The target is the pyrin domain of caspase a from zebrafish (Danio rerio).

Target sequence: HLQDALSNIGADNLRRFQSRLGDRKQEPRVRKSTIEKLKDEIDLVDLLVNTFTSDAVSVTVDILRGIKCNAVAE

Starting minibinder: SSLVEAGKEAVVEGRALVAEIEADAKRTGLSKKQLRRKNRRKMMRAITRLFKNLIILIITVADAGSATKEEAEVISGMEEALSRLLSL

Predicted complex (target, then binder):
Amino acid sequence: HLQDALSNIGADNLRRFQSRLGDRKQEPRVRKSTIEKLKDEIDLVDLLVNTFTSDAVSVTVDILRGIKCNAVAE
Amino acid sequence: SSLVEAGKEAVVEGRALVAEIEADAKRTGLSKKQLRRKNRRKMMRAITRLFKNLIILIITVADAGSATKEEAEVISGMEEALSRLLSL
Repeated sequence: HLQDALSNIGADNLRRFQSRLGDRKQEPRVRKSTIEKLKDEIDLVDLLVNTFTSDAVSVTVDILRGIKCNAVAE
Repeated sequence: SSLVEAGKEAVVEGRALVAEIEADAKRTGLSKKQLRRKNRRKMMRAITRLFKNLIILIITVADAGSATKEEAEVISGMEEALSRLLSL
């Protein structure tokens, strides 16, 4: 189904988002083991807020822009 | 679209909560820490709703290749509301 294919694309982008989050070298850093334990989007948002505080929005947007740039390059 | 409307609703909720907490701070004189503790559940709900809608809408815009004016305005509104909530 088309909706199932779109859901799979969303899951791939979430996985890529989490991978890039774990690969960041700028402080504060997030351990990949912590990211792997996340159960859902609420846990992810809680992690982003607790880690980045007021910068959580800008960090999220920066990671998303990185994913979008790679997709366009194809 | 339903994504745009969901985003607008998240913005309305977020902005309303900011206003409520700011008014409470003025009335009570509570510290930032005390206000965050008092409003923890409401803030977490509003923040999560905003982040979820922001991520989904940005990905949708990326898949489309561009944002409509309405989509761009909602994305900006969600970023603003999130920044205000996180600054409380």

All structures and binding effects here come from computation, not measurement.

Is the binder change M44V predicted to impair binding?

Prediction: Yes, binding is impaired. M44, in the binder's second helix, rests against target V45 and D46. The shorter valine keeps no steady contact and the pose shifts, suggesting that reach matters here. The starting design remains the parent for the next step.

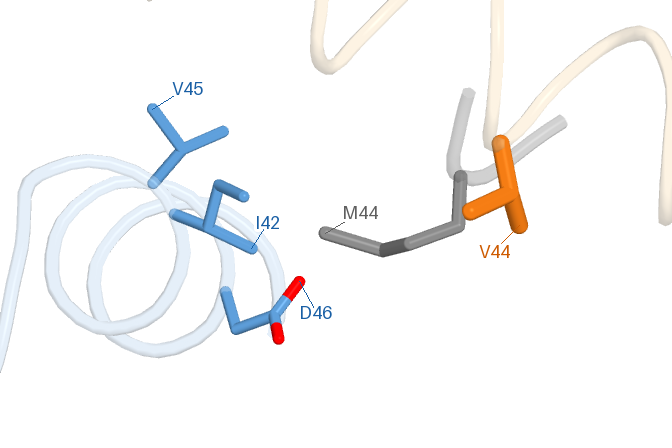
M44V, with the old side chain in gray, the new in orange, and target I42, V45 and D46 in blue. Only one of the repeated predictions is pictured each time, with dashes for its possible hydrogen bonds; the text goes by what most predictions agree on, which may be fewer bonds.

Are I47L and E79I together expected to increase affinity?

Prediction: Yes, an increase is expected. In helix 2, L47 only grazes target V45, while in helix 3, I79 brushes target V57 and V61. Binder I56 gains a backbone hydrogen bond to target N13. Neither change can be credited alone, and both carry forward.

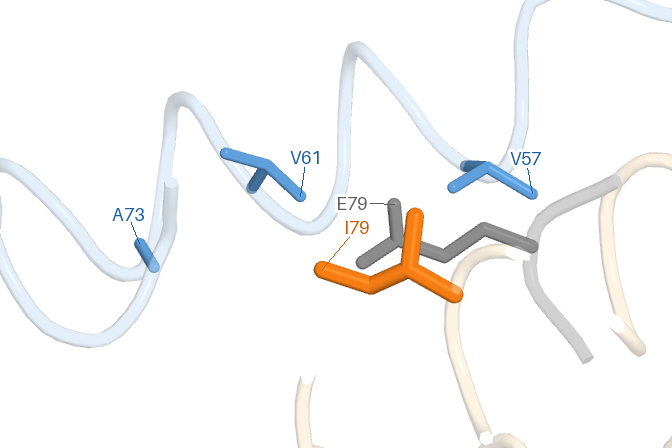
E79I beside target V57, V61 and A73.

Would S2N, I79E and S83N hurt how the modelled binder sticks?

Prediction: No, they should help a great deal. The restored E79 and the new N83 both settle against target V57, which their predecessors only skimmed. N2, in helix 1, has no lasting contact. A better seat for helix 3 may explain the gain, and this becomes the parent.

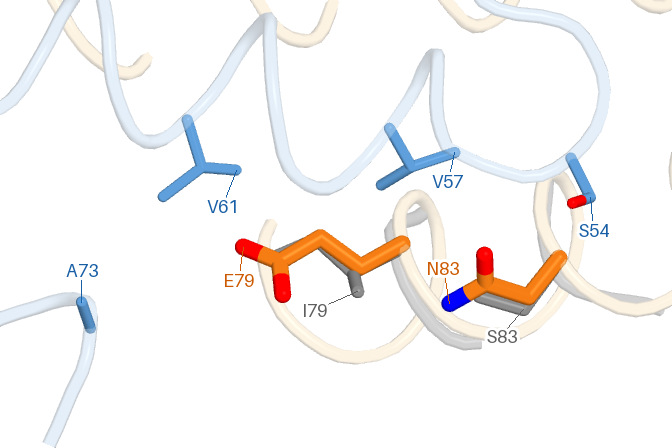
I79E and S83N with target S54, V57, V61 and A73.

What does I55W do to the predicted interaction?

Prediction: Nothing notable; the interaction holds. In helix 2, I55 meets target L14, F17 and T60. Tryptophan keeps L14 and F17 and reaches I9, L44 and L64, but the pose shifts and binder T48 and F51 lose contacts. Gains and losses may cancel, and the parent keeps I55.

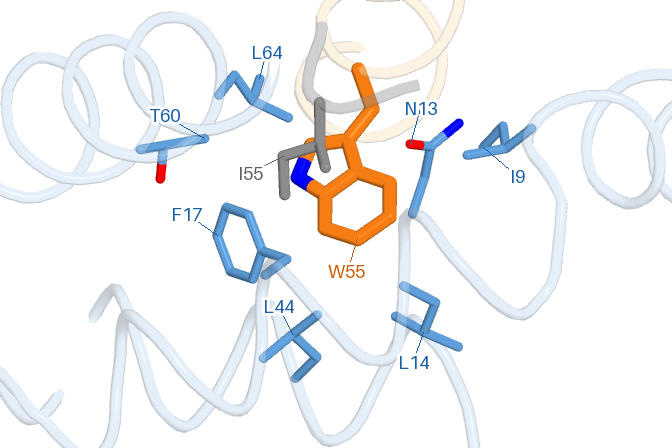
I55W among target I9, L14, F17, L44, T60 and L64.

Do V18I, I56N and E79I impair computed binding?

Prediction: Yes, they do. In helix 2, N56 hydrogen-bonds to target N13 but gives up isoleucine's contact with target G10 and L14. Position 18, in helix 1, stays off the interface, and 79 still meets target V57. Lost nonpolar contact at 56 is a plausible cause, though not isolated. All three are dropped.

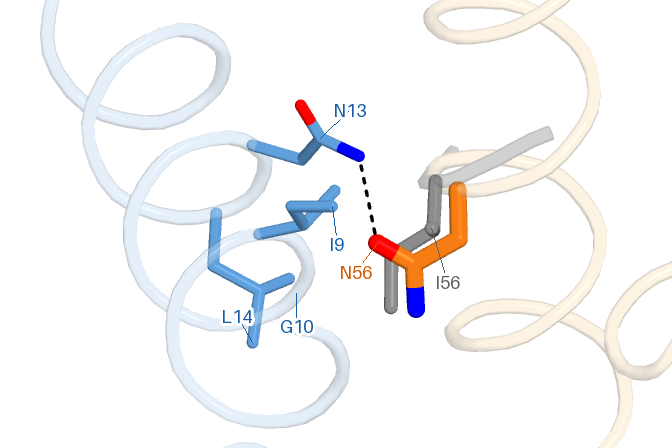
I56N near target G10, N13 and L14.

Is E70A expected to raise affinity?

Prediction: No; a decrease is expected. Neither glutamate nor alanine at this helix 3 position makes steady contact with the target, so the contacts do not explain the loss. E70 stays.

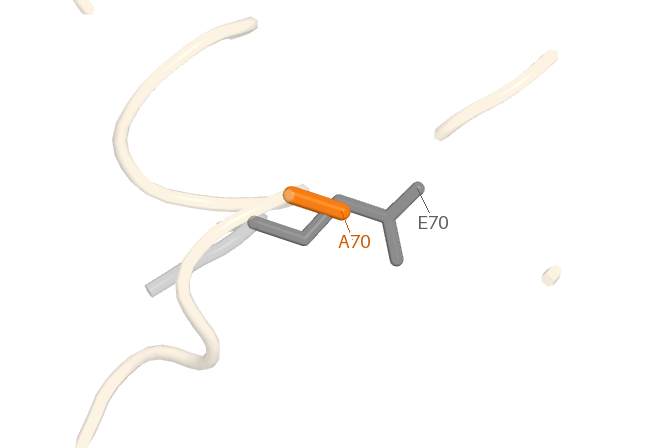
E70A, with no target residue close enough to draw.

Would D63E hurt the binder's modelled grip?

Prediction: Yes, it's predicted to hurt. Either acid forms a salt bridge from helix 2 to target R16. Elsewhere, binder R40 gains a bridge to target D46, while binder K52, I59 and T60 lose contacts with target E41, I67 and N13, respectively. Those indirect losses may be the cost in this parent, which keeps D63.

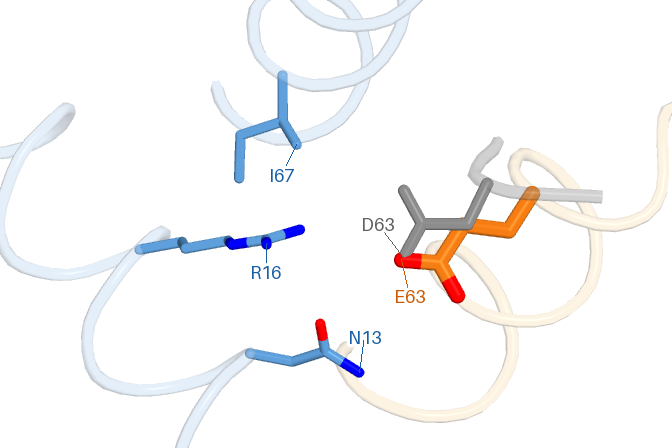
D63E with target N13, R16 and I67.

What does I56L do to the computed interaction?

Prediction: It tightens it slightly. Leucine lies against target G10 and L14 as isoleucine does, although the hydrogen bonds from binder positions 56 and 60 to target N13 disappear. Its shape may suit the patch a little better, but the contacts show no clear gain. L56 carries forward.

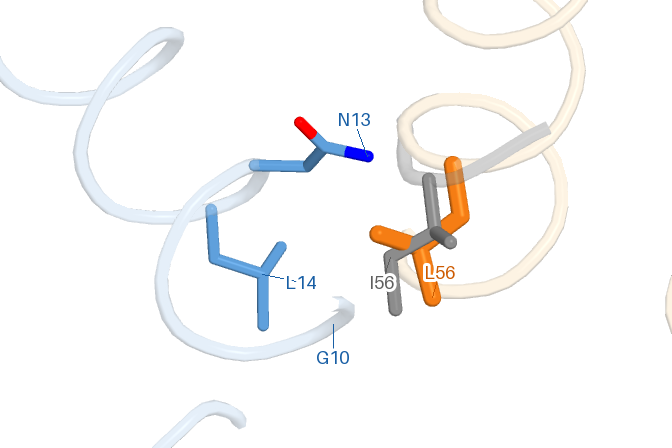
I56L beside target G10, N13 and L14.

Are F51L, D63W and N83H predicted to impair binding?

Prediction: Yes, severely. F51, in helix 2, spans target V45, L48, A56, V57 and T60, whereas leucine meets only V49 in a different pose. W63 trades the salt bridge to target R16 for contact with N13, F17 and L64, and H83 lets go of target V57. Any of these could contribute, and none is kept.

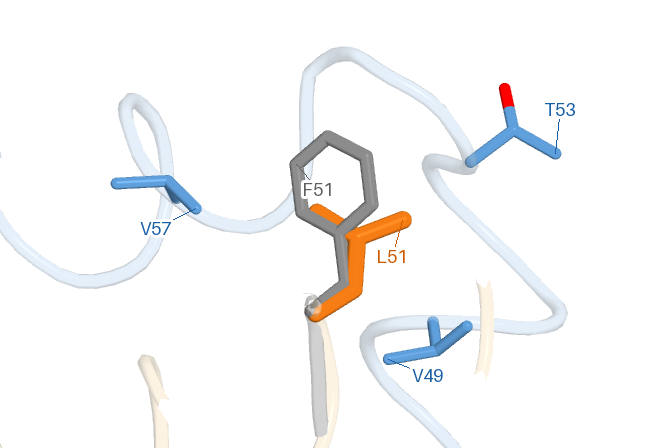
F51L with target V49, T53 and V57, the old binder overlaid on the new pose.

Is I58S expected to increase affinity?

Prediction: Yes, affinity should rise. Serine at this helix 2 position still touches target L64, as isoleucine does, while binder I55 loses contact with target T60 and L64. The contacts do not explain why a small polar residue does better here. S58 joins the parent.

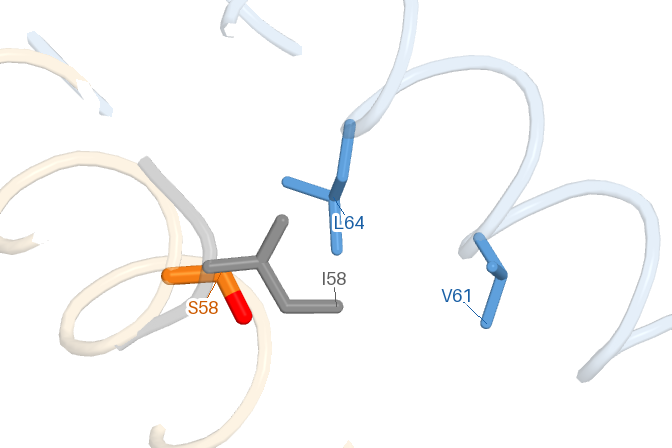
I58S next to target V61 and L64.

Would I59V hurt how the modelled binder sticks?

Prediction: Yes, it should hurt. I59, in helix 2, sits against target N13, L64 and I67. Valine, one carbon smaller, no longer reaches L64, and new contacts from binder L54, T60 and A62 apparently fail to compensate. The parent keeps I59.

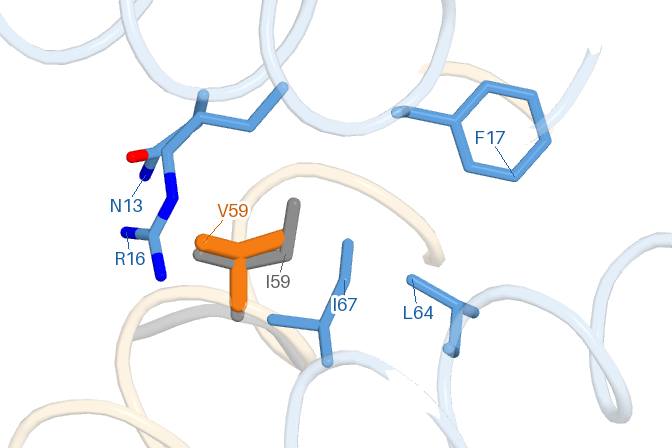
I59V among target N13, L64 and I67.

What do T48H and L82V do to the predicted interaction?

Prediction: They loosen it greatly. In the parent, T48 in helix 2 fits against target E41, I42 and V45, and L82 in helix 3 leans on target V57. The variant cannot be placed reliably on the target, so crowding by histidine or lost reach with valine are only guesses. Both changes are discarded.

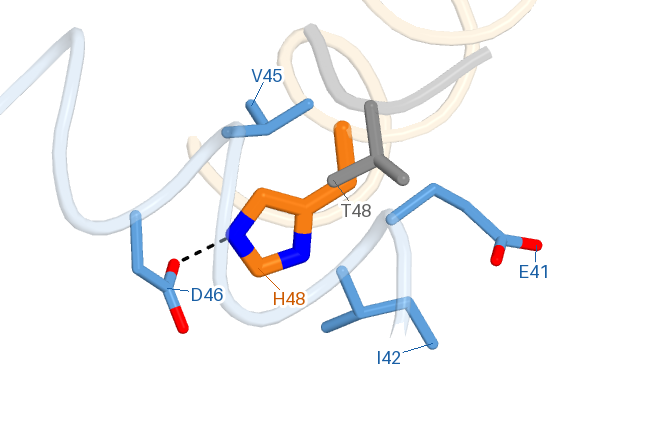
T48H with target E41, I42, V45 and D46.

Do L56I, S76A and E79Q impair computed binding?

Prediction: No; binding is left intact. I56 loses target L14 but regains the backbone hydrogen bond to target N13. In helix 3, Q79 touches target V57 as well as V61, and position 76 stays off the interface. The trades appear to balance, and the parent is unchanged.

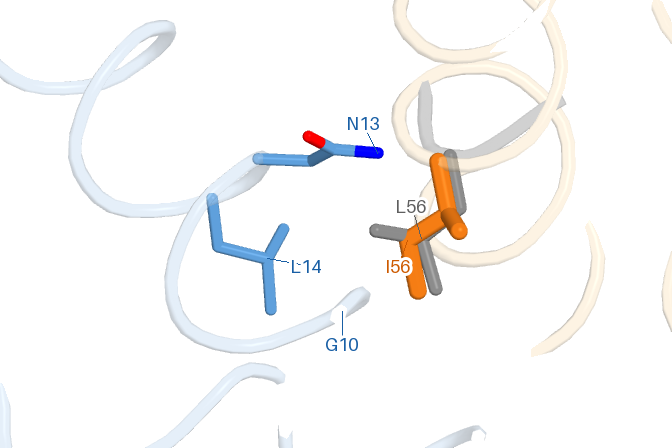
L56I near target G10, N13 and L14.

Is I59D expected to raise affinity?

Prediction: No; a large decrease is expected. Aspartate forms a salt bridge to target R16 but abandons target L64 and I67, and binder D63 loses its own bridge to R16. As with valine, losing nonpolar contact seems costly, and a charge beside that patch probably adds to the penalty. I59 stays.

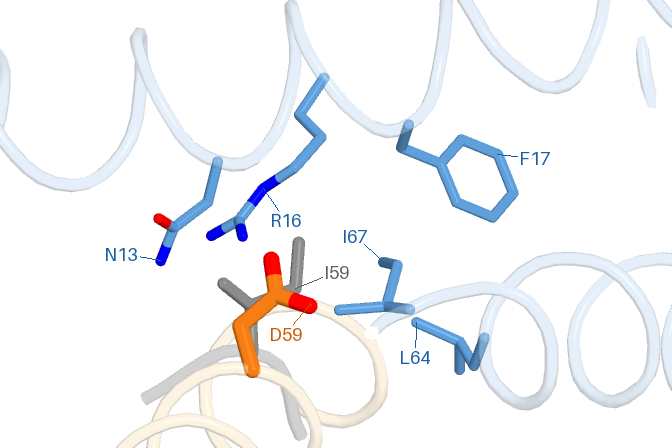
I59D among target N13, R16, L64 and I67.

Would V12K, A23E and D63E hurt the binder's modelled grip?

Prediction: No, likely no real effect. Positions 12 and 23, in helix 1, have no steady target contact before or after, and E63 preserves the bridge to target R16. D63E alone hurts in an earlier parent, so its effect seems to depend on context. These changes are not carried forward.

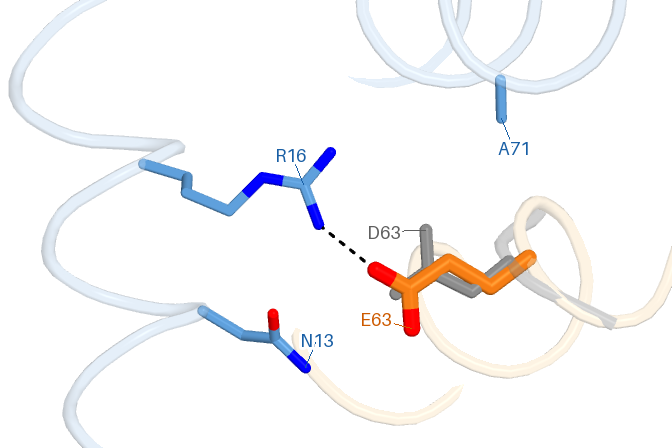
D63E with target N13, R16 and A71.

The best design of the series carries S2N, I47L, I56L, I58S and S83N. It has a confidently modelled interface and is predicted to bind far better than the start.

Final sequence: SNLVEAGKEAVVEGRALVAEIEADAKRTGLSKKQLRRKNRRKMMRALTRLFKNLILLSITVADAGSATKEEAEVISGMEEALNRLLSL

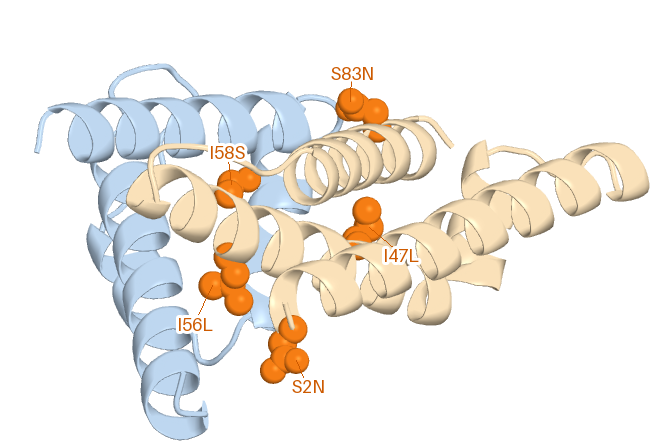
The final complex, with the target in pale blue, the binder in pale orange and the side chains that differ from the start as orange spheres.

For this target, the predictions favor a largely nonpolar face on binder helix 2. They prefer the long M44 to valine near target D46, and a hydrophobic residue at 56 against target G10 and L14, with leucine slightly ahead. At 59 they favor isoleucine, which reaches both target L64 and I67. The aromatic F51 covers the patch around target V45, L48 and V57, and the compact T48 fits beside target I42, though both are only changed in combination. More bulk is not always favored: tryptophan at 55 brings no net gain, and serine beats isoleucine at 58.

Salt bridges flank this face, from binder K52 to target E41 and from binder D63 to target R16, where aspartate is the safer acid. Helix 3 adds support, with L82 and N83 on target V57 and L86 on target V49, while position 79 appears more tolerant.

The predictions argue against shortening binder residues 44 or 59, against alanine in place of E70, and strongly against aspartate at 59. The combined changes that disturb T48 and L82, or F51, D63 and N83, are also best avoided.